User: The target is the nitrogen fixation protein NifZ from Oceanospirillaceae: MHELLDDPMAGEPEGPLLRCYPALQKGDVVFAATTLVNDGSIPGVEQNQILAEPGTMGMLVNAGHLEEDPAQELLLVGFHLPDGQLVMVTCLPDEISPDAPETALAGS

The starting nanobody is: QLQLVESGGGLVQAGGSMRLSCAASRNIGGDYMGWHRQAPGKQRELVAKIIRGRTSYADSVKGRFTISRDNTKNTVYLQMNSLKVEDTAVYYCAAFPFATEELYWGQGTQVTVSS

Here is the predicted structure of the unmutated complex.
């Protein structure tokens, strides 16, 4: 079941957090769809260090858009680095997938 | 918080080029950065943006303007080529550190394109 609204029983209309992935909510598991690297924005992490590779699991912390640029949706995703450090990465919709990678289902 | 200081505006002839700079008071690496402009009597409009190296432009400037970022200087640039009189505006730098969910603006710099 895919919900476009946060509260379907109430008279208070609420839209989805994201138009690009209307079923996603804060706290949901998401996956990197591309390789994400630190371009210098994350303190304590080497510049150009890989933050996530395609299929890396992350958690959606927040998402939205600016009133000044409403067509550009942004996703704030938490990833755990191999050393256990949690990093927060501002992602674009095509850099994230709500679905687990197909390789976990293949078997053979 | 975050402070943004624009520079590089001024008077230029149509067909000319100009580069605007926006220096941030701290690292703005992958966070949303953009240039907006406001011409007299018009609403402020997004001109160009950059998010972790991904760039996008308004149709009116595509092919003429280039946004870029120098992480070593905490600075974003707008290279403006083939300038037209209709590019005359105050240009504002903006940044949106997603962790704070707050949009920061520079003071604006005037660009005047004369025919």
């Amino acid at each position: 079941m895919h919900e476009l609204l946060d509260d379907p029983m109430a008279g208070e209309p609420e839209g989805p957090l994201l138009r690009c992935y209307p079923a996603l909510q804060k706290g949901d598991v998401v996956f990197a769809a591309t390789t994400l690297v630190n371009d210098g924005s994350i303190p304590g992490v080497e510049q150009n260090q890989i933050l996530a590779e395609p299929g890396t699991m992350g958690m959606l912390v927040n998402a939205g858009h600016l009133e000044e640029d409403p067509a550009q949706e942004l996703l704030l995703v938490g990833f755990h680095l191999p050393d256990g450090q949690l990093v927060m990465v501002t992602c674009l919709p095509d850099e994230i997938s709500p679905d687990a990678p197909e390789t976990a289902l293949a078997g053979s | 918080q975050l402070q943004l200081v624009e520079s590089g505006g001024g008077l230029v002839q149509a067909g000319g080029s100009m580069r605007l700079s926006c220096a941030a008071s701290r690292n703005i690496g992958g966070d949303y950065m953009g240039w907006h402009r406001q011409a007299p009597g018009k609403q402020r409009e997004l001109v160009a943006k950059i998010i972790r190296g991904r760039t996008s432009y308004a149709d009116s400037v595509k092919g003429r303007f280039t946004i870029s970022r120098d992480n070593t200087k905490n600075t974003v640039y707008l290279q403006m080529n083939s300038l037209k009189v209709e590019d005359t505006a105050v240009y504002y730098c903006a940044a949106f550190p997603f962790a704070t969910e707050e949009l920061y603006w520079g003071q604006g710099t005037q660009v005047t394109v004369s025919s």

Where does it sit?

Model: It covers target strands bearing Leu74, Leu76 and Thr90, flanked by the acidic Glu68, Asp69, Asp94 and Glu95. Numbering is sequential along each chain. All structures and binding effects here are computed, not measured. Each design is compared with the template, the best sequence so far.

User: What does Arg54Leu + Glu101Ser do?

Model: It brings a large predicted loss. In CDR2, Leu54 still touches target Leu92 but forfeits arginine's salt bridges to Asp94 and Glu95. In CDR3, Ser101 keeps the hydrogen bond to target Asn62, so the missing bridges are the likelier cause.

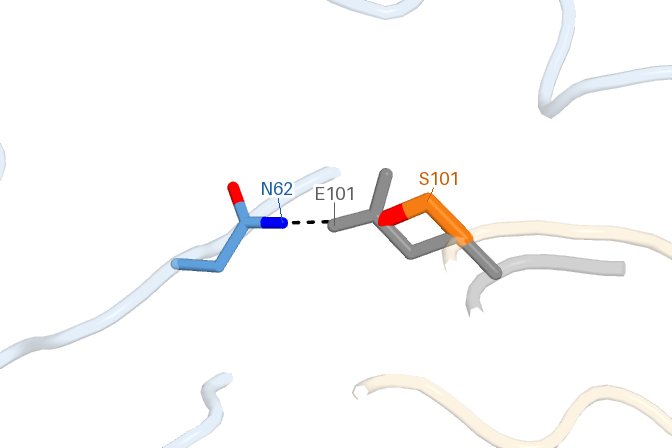
Glu101Ser beside target Asn62, with the old side chain gray, the new one orange and target residues blue. Dashes in these pictures mark polar contacts in a single prediction; only those that persist from model to model count as bonds in the text.

User: And Arg52Leu + Glu101Met?

Model: This pair is predicted to be very damaging. CDR2's Arg52 contacts target Val89, bonds to the Thr90 backbone and pairs with Glu95, whereas leucine rests against Ile42. Met101 loses the bond to target Asn62, and binder Arg54 its bridge to Asp94. New CDR2 hydrogen bonds apparently cannot compensate.

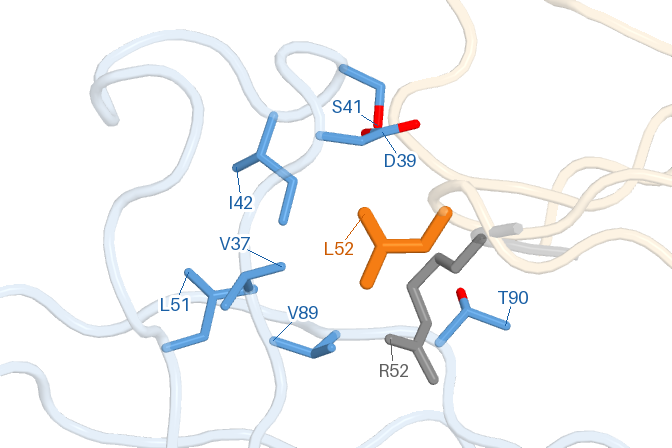
Arg52Leu among target Ile42, Val89 and Thr90.

User: What about Tyr32Arg?

Model: It underperforms badly in silico. CDR1's Tyr32 lies against target Leu66 and Leu74 and hydrogen-bonds to Asp69. Arginine keeps the leucine contacts but bonds to the target's His65 backbone instead, and the nanobody shifts. An aromatic ring with a polar tip seems to suit this partly oily, partly acidic patch.

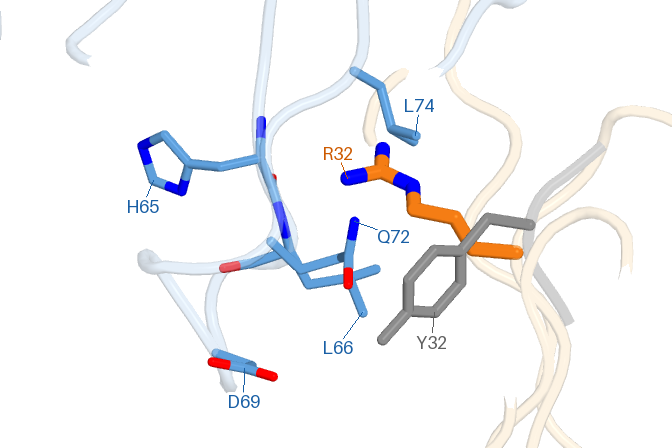
Tyr32Arg with target His65, Leu66, Asp69 and Leu74.

User: How does Asn27Thr fare?

Model: It is predicted to be tolerated, with no real change, so the template stays. Asn27 in CDR1 only grazes target Ser41 and threonine makes no lasting contact, suggesting little is at stake.

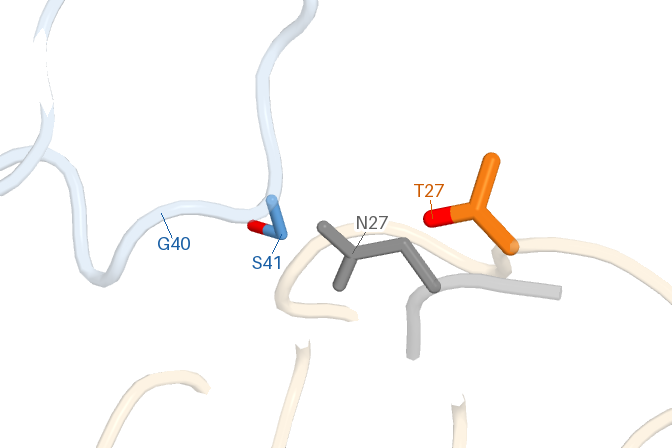
Asn27Thr near target Gly40 and Ser41.

User: Tyr32Phe + Glu101Ser?

Model: The predicted loss is large. No reliable binding arrangement emerges, so contacts cannot explain it. Phenylalanine lacks the hydroxyl for bonding to target Asp69, but the shorter side chain facing target Asn62 may also matter.

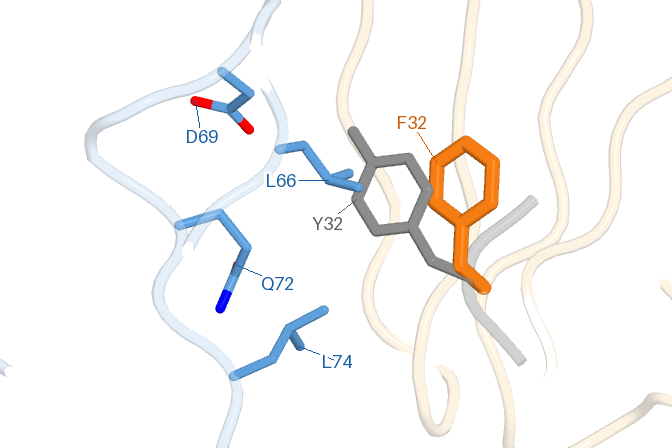
Tyr32Phe with target Leu66, Asp69 and Leu74.

User: What happens with Ile51Leu + Phe96Val?

Model: It is predicted to destabilize the complex severely. In the template, CDR2's Ile51 meets target Gln72, Leu74 and Leu92, while CDR3's Phe96 meets Leu66. The mutant cannot be placed with confidence. Both replacements are hydrophobic, so shape may matter at either position.

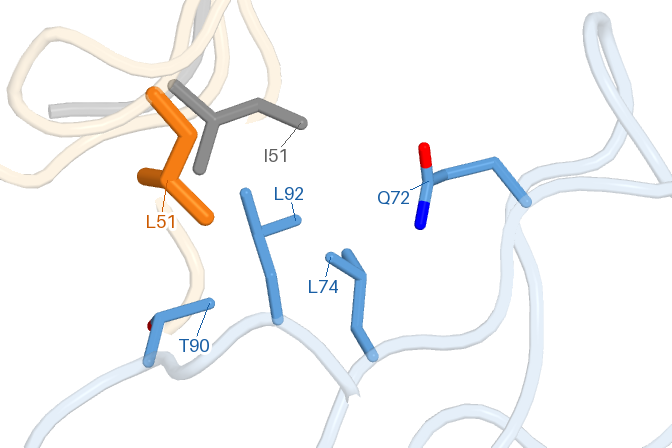
Ile51Leu among target Gln72, Leu74 and Leu92.

User: And Phe98Met + Ala99Pro?

Model: This design outperforms the template in silico and replaces it. In CDR3, Met98 retains contact with target Leu74, Leu75, Leu76 and Thr90, adds Ala63, and bonds through its backbone to Asn62. Pro99 reaches target Leu76, where alanine had no stable partner. A flexible side chain beside a stiffer backbone may fit these leucines better, though neither mutation is isolated.

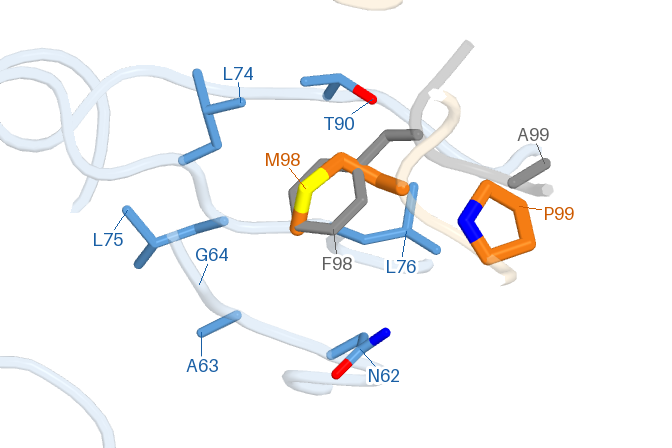
Phe98Met + Ala99Pro with target Asn62, Ala63, Leu74 and Leu76.

User: What about Asp31Phe + Met33Val?

Model: A large predicted loss follows. CDR1's Asp31 hydrogen-bonds to target Thr90, while phenylalanine finds no partner. Position 33 stays off the target either way, but could affect the loop's support. Binder Arg52 and Met98 also shed contacts.

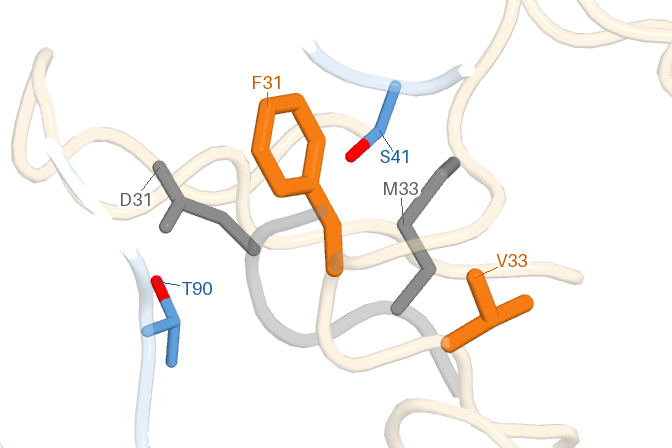
Asp31Phe + Met33Val with target Ser41 and Thr90.

User: Gly29Ile + Asp31Phe?

Model: Together they are predicted to be highly damaging. CDR1's Gly29 only brushes target Ser41, and isoleucine reaches Asp39, but the bond from position 31 to target Thr90 vanishes again. The nanobody also moves, breaking the bridge from its Arg54 to target Glu95.

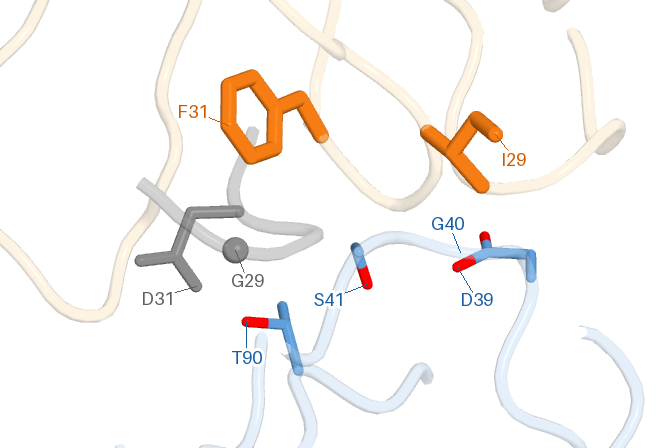
Gly29Ile + Asp31Phe near target Asp39, Ser41 and Thr90.

User: How does Ile28Phe + Met98Ile do?

Model: It falls far short in silico. Phe28 gains only glancing contact with target Ser41 and Pro43. Ile98 loses the backbone bond to target Asn62 and nearly all of methionine's packing, merely skimming Leu76. Branching close to the backbone may fit poorly here.

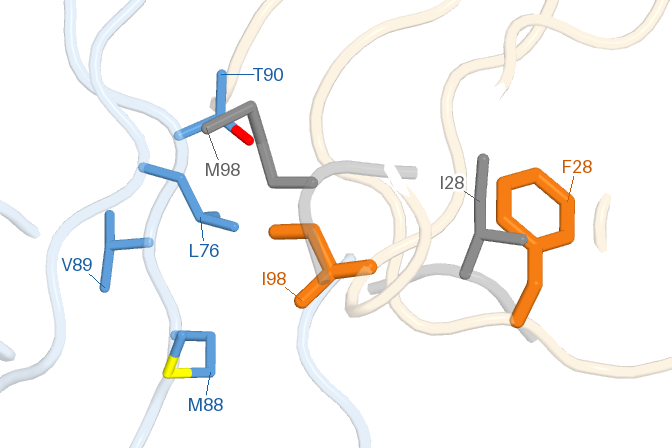
Ile28Phe + Met98Ile near target Leu76 and Thr90, with the old binder laid onto the new pose.

User: And Gly29Lys + Tyr32Arg?

Model: The pair is predicted to destabilize the complex greatly. There is no dependable pose to interpret, though removing the tyrosine that bonds to target Asp69 is already costly alone.

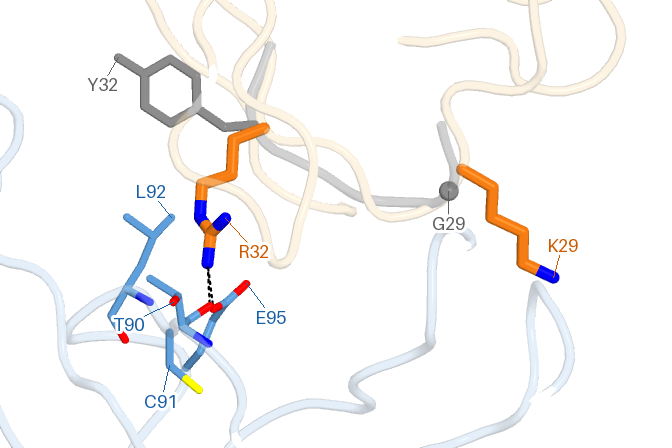
Gly29Lys + Tyr32Arg near target Thr90, Leu92 and Glu95, with the old binder laid onto the new pose.

User: Asp31Phe + Thr100Ile?

Model: This is another large predicted loss. Neither residue at CDR3 position 100 engages the target, and Phe31 again drops the bond to target Thr90. That recurring pattern implicates Asp31Phe, although it never appears alone.

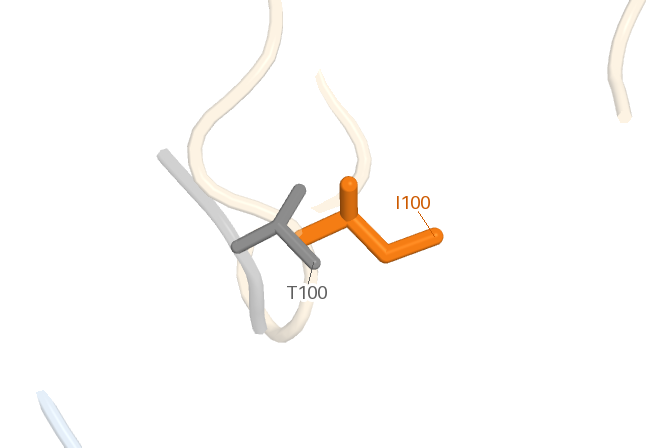
Thr100Ile, with no target residue close enough to draw.

User: What about Thr100Ile + Glu101Thr?

Model: It underperforms in silico. Position 100 remains free of the target. Glu101 both touches and hydrogen-bonds to target Asn62, which threonine hardly reaches, plausibly because it is shorter and branched. Length alone seems insufficient, since serine keeps that bond in an earlier design.

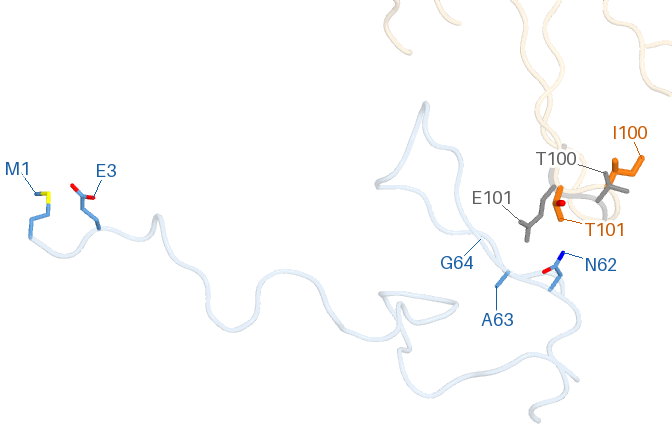
Thr100Ile + Glu101Thr near target Asn62, Ala63 and Gly64.

User: And Pro99Phe?

Model: It is predicted to be advantageous and joins the template. Both residues lean on target Leu76, so no new partner explains the gain. The larger ring may cover that leucine more fully.

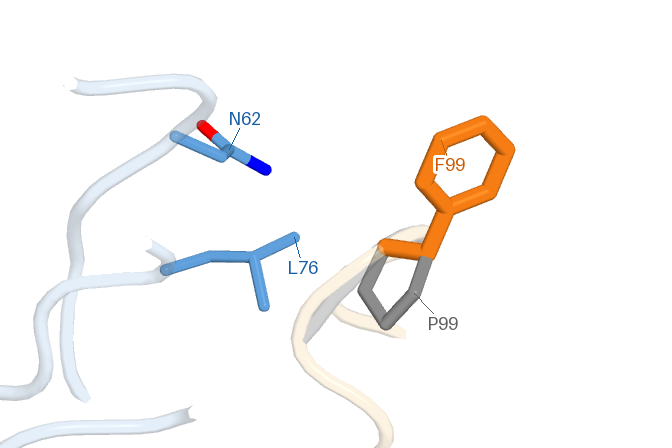
Pro99Phe beside target Asn62 and Leu76.

User: What does Gly29Pro + Gly53Tyr do?

Model: It gives a predicted gain, and both mutations are carried forward. Each glycine makes only faint contact. Pro29 now nestles against target Ser41 and Ile42, while CDR2's Tyr53 lies on target Val37 and Asp39 and hydrogen-bonds to Gln47 and Asn48. Binder Asn27 also bonds to the target's Ser41 backbone. Engaging this loop probably outweighs some packing lost at binder Ile51 and Met98, but the credit cannot be divided.

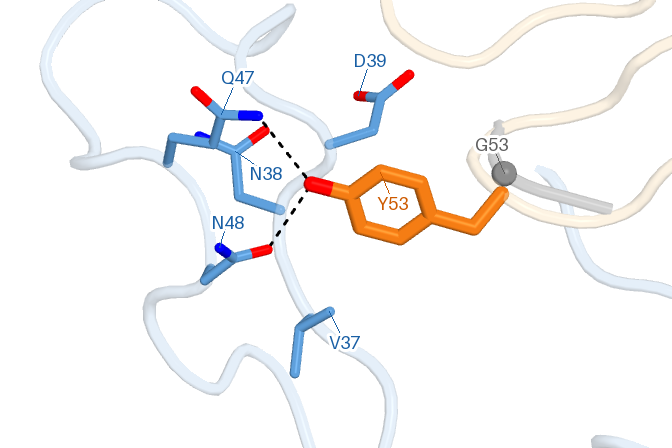
Gly53Tyr with target Val37, Asp39, Gln47 and Asn48.

User: Tyr32Glu + Leu103Pro?

Model: That combination is predicted to be severely damaging, and its placement is uncertain. Glutamate might repel target Asp69, while proline could distort CDR3 where Leu103 contacts target Leu66 and Glu68.

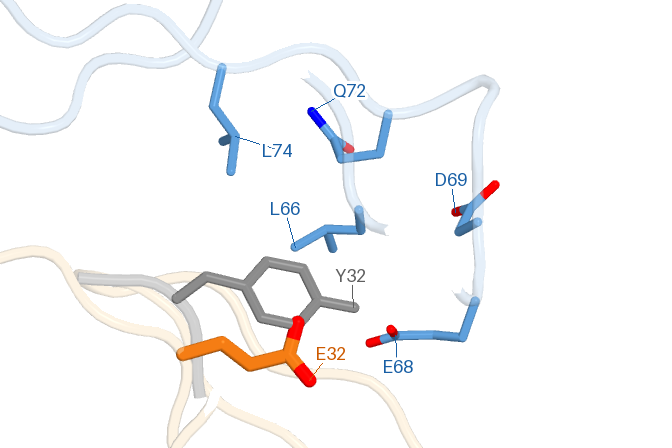
Tyr32Glu near target Leu66, Glu68 and Asp69.

User: Which design is best overall?

Model: Gly29Pro + Gly53Tyr + Phe98Met + Ala99Phe far outperforms the start in silico, with a confidently predicted interface: QLQLVESGGGLVQAGGSMRLSCAASRNIPGDYMGWHRQAPGKQRELVAKIIRYRTSYADSVKGRFTISRDNTKNTVYLQMNSLKVEDTAVYYCAAFPMFTEELYWGQGTQVTVSS

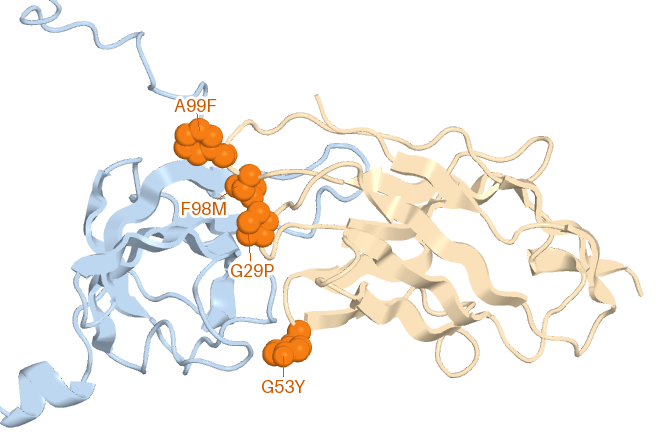
The final complex, with the target pale blue, the binder pale orange and side chains that differ from the start as orange spheres.

User: What does this target want from a binder?

Model: The predictions favor a hydrophobic center, with binder Ile51, Phe96, Met98 and Phe99 covering target Leu66, Leu74, Leu76 and Leu92. Around it, they favor positive charges facing the target's acids: Lys49 toward Asp69, Arg52 toward Glu95, and Arg54 toward Asp94 and Glu95.

They also favor hydrogen bonds from binder Tyr32, Asp31 and Glu101 to target Asp69, Thr90 and Asn62, respectively, plus Pro29 and Tyr53 together against the target loop from Val37 to Asn48.

They argue against replacing binder Tyr32 and, on the evidence of paired mutations, against leucine at 52 or 54, phenylalanine at 31 and isoleucine at 98. Even swaps among hydrophobic residues need care, since shape appears to count as well as chemistry.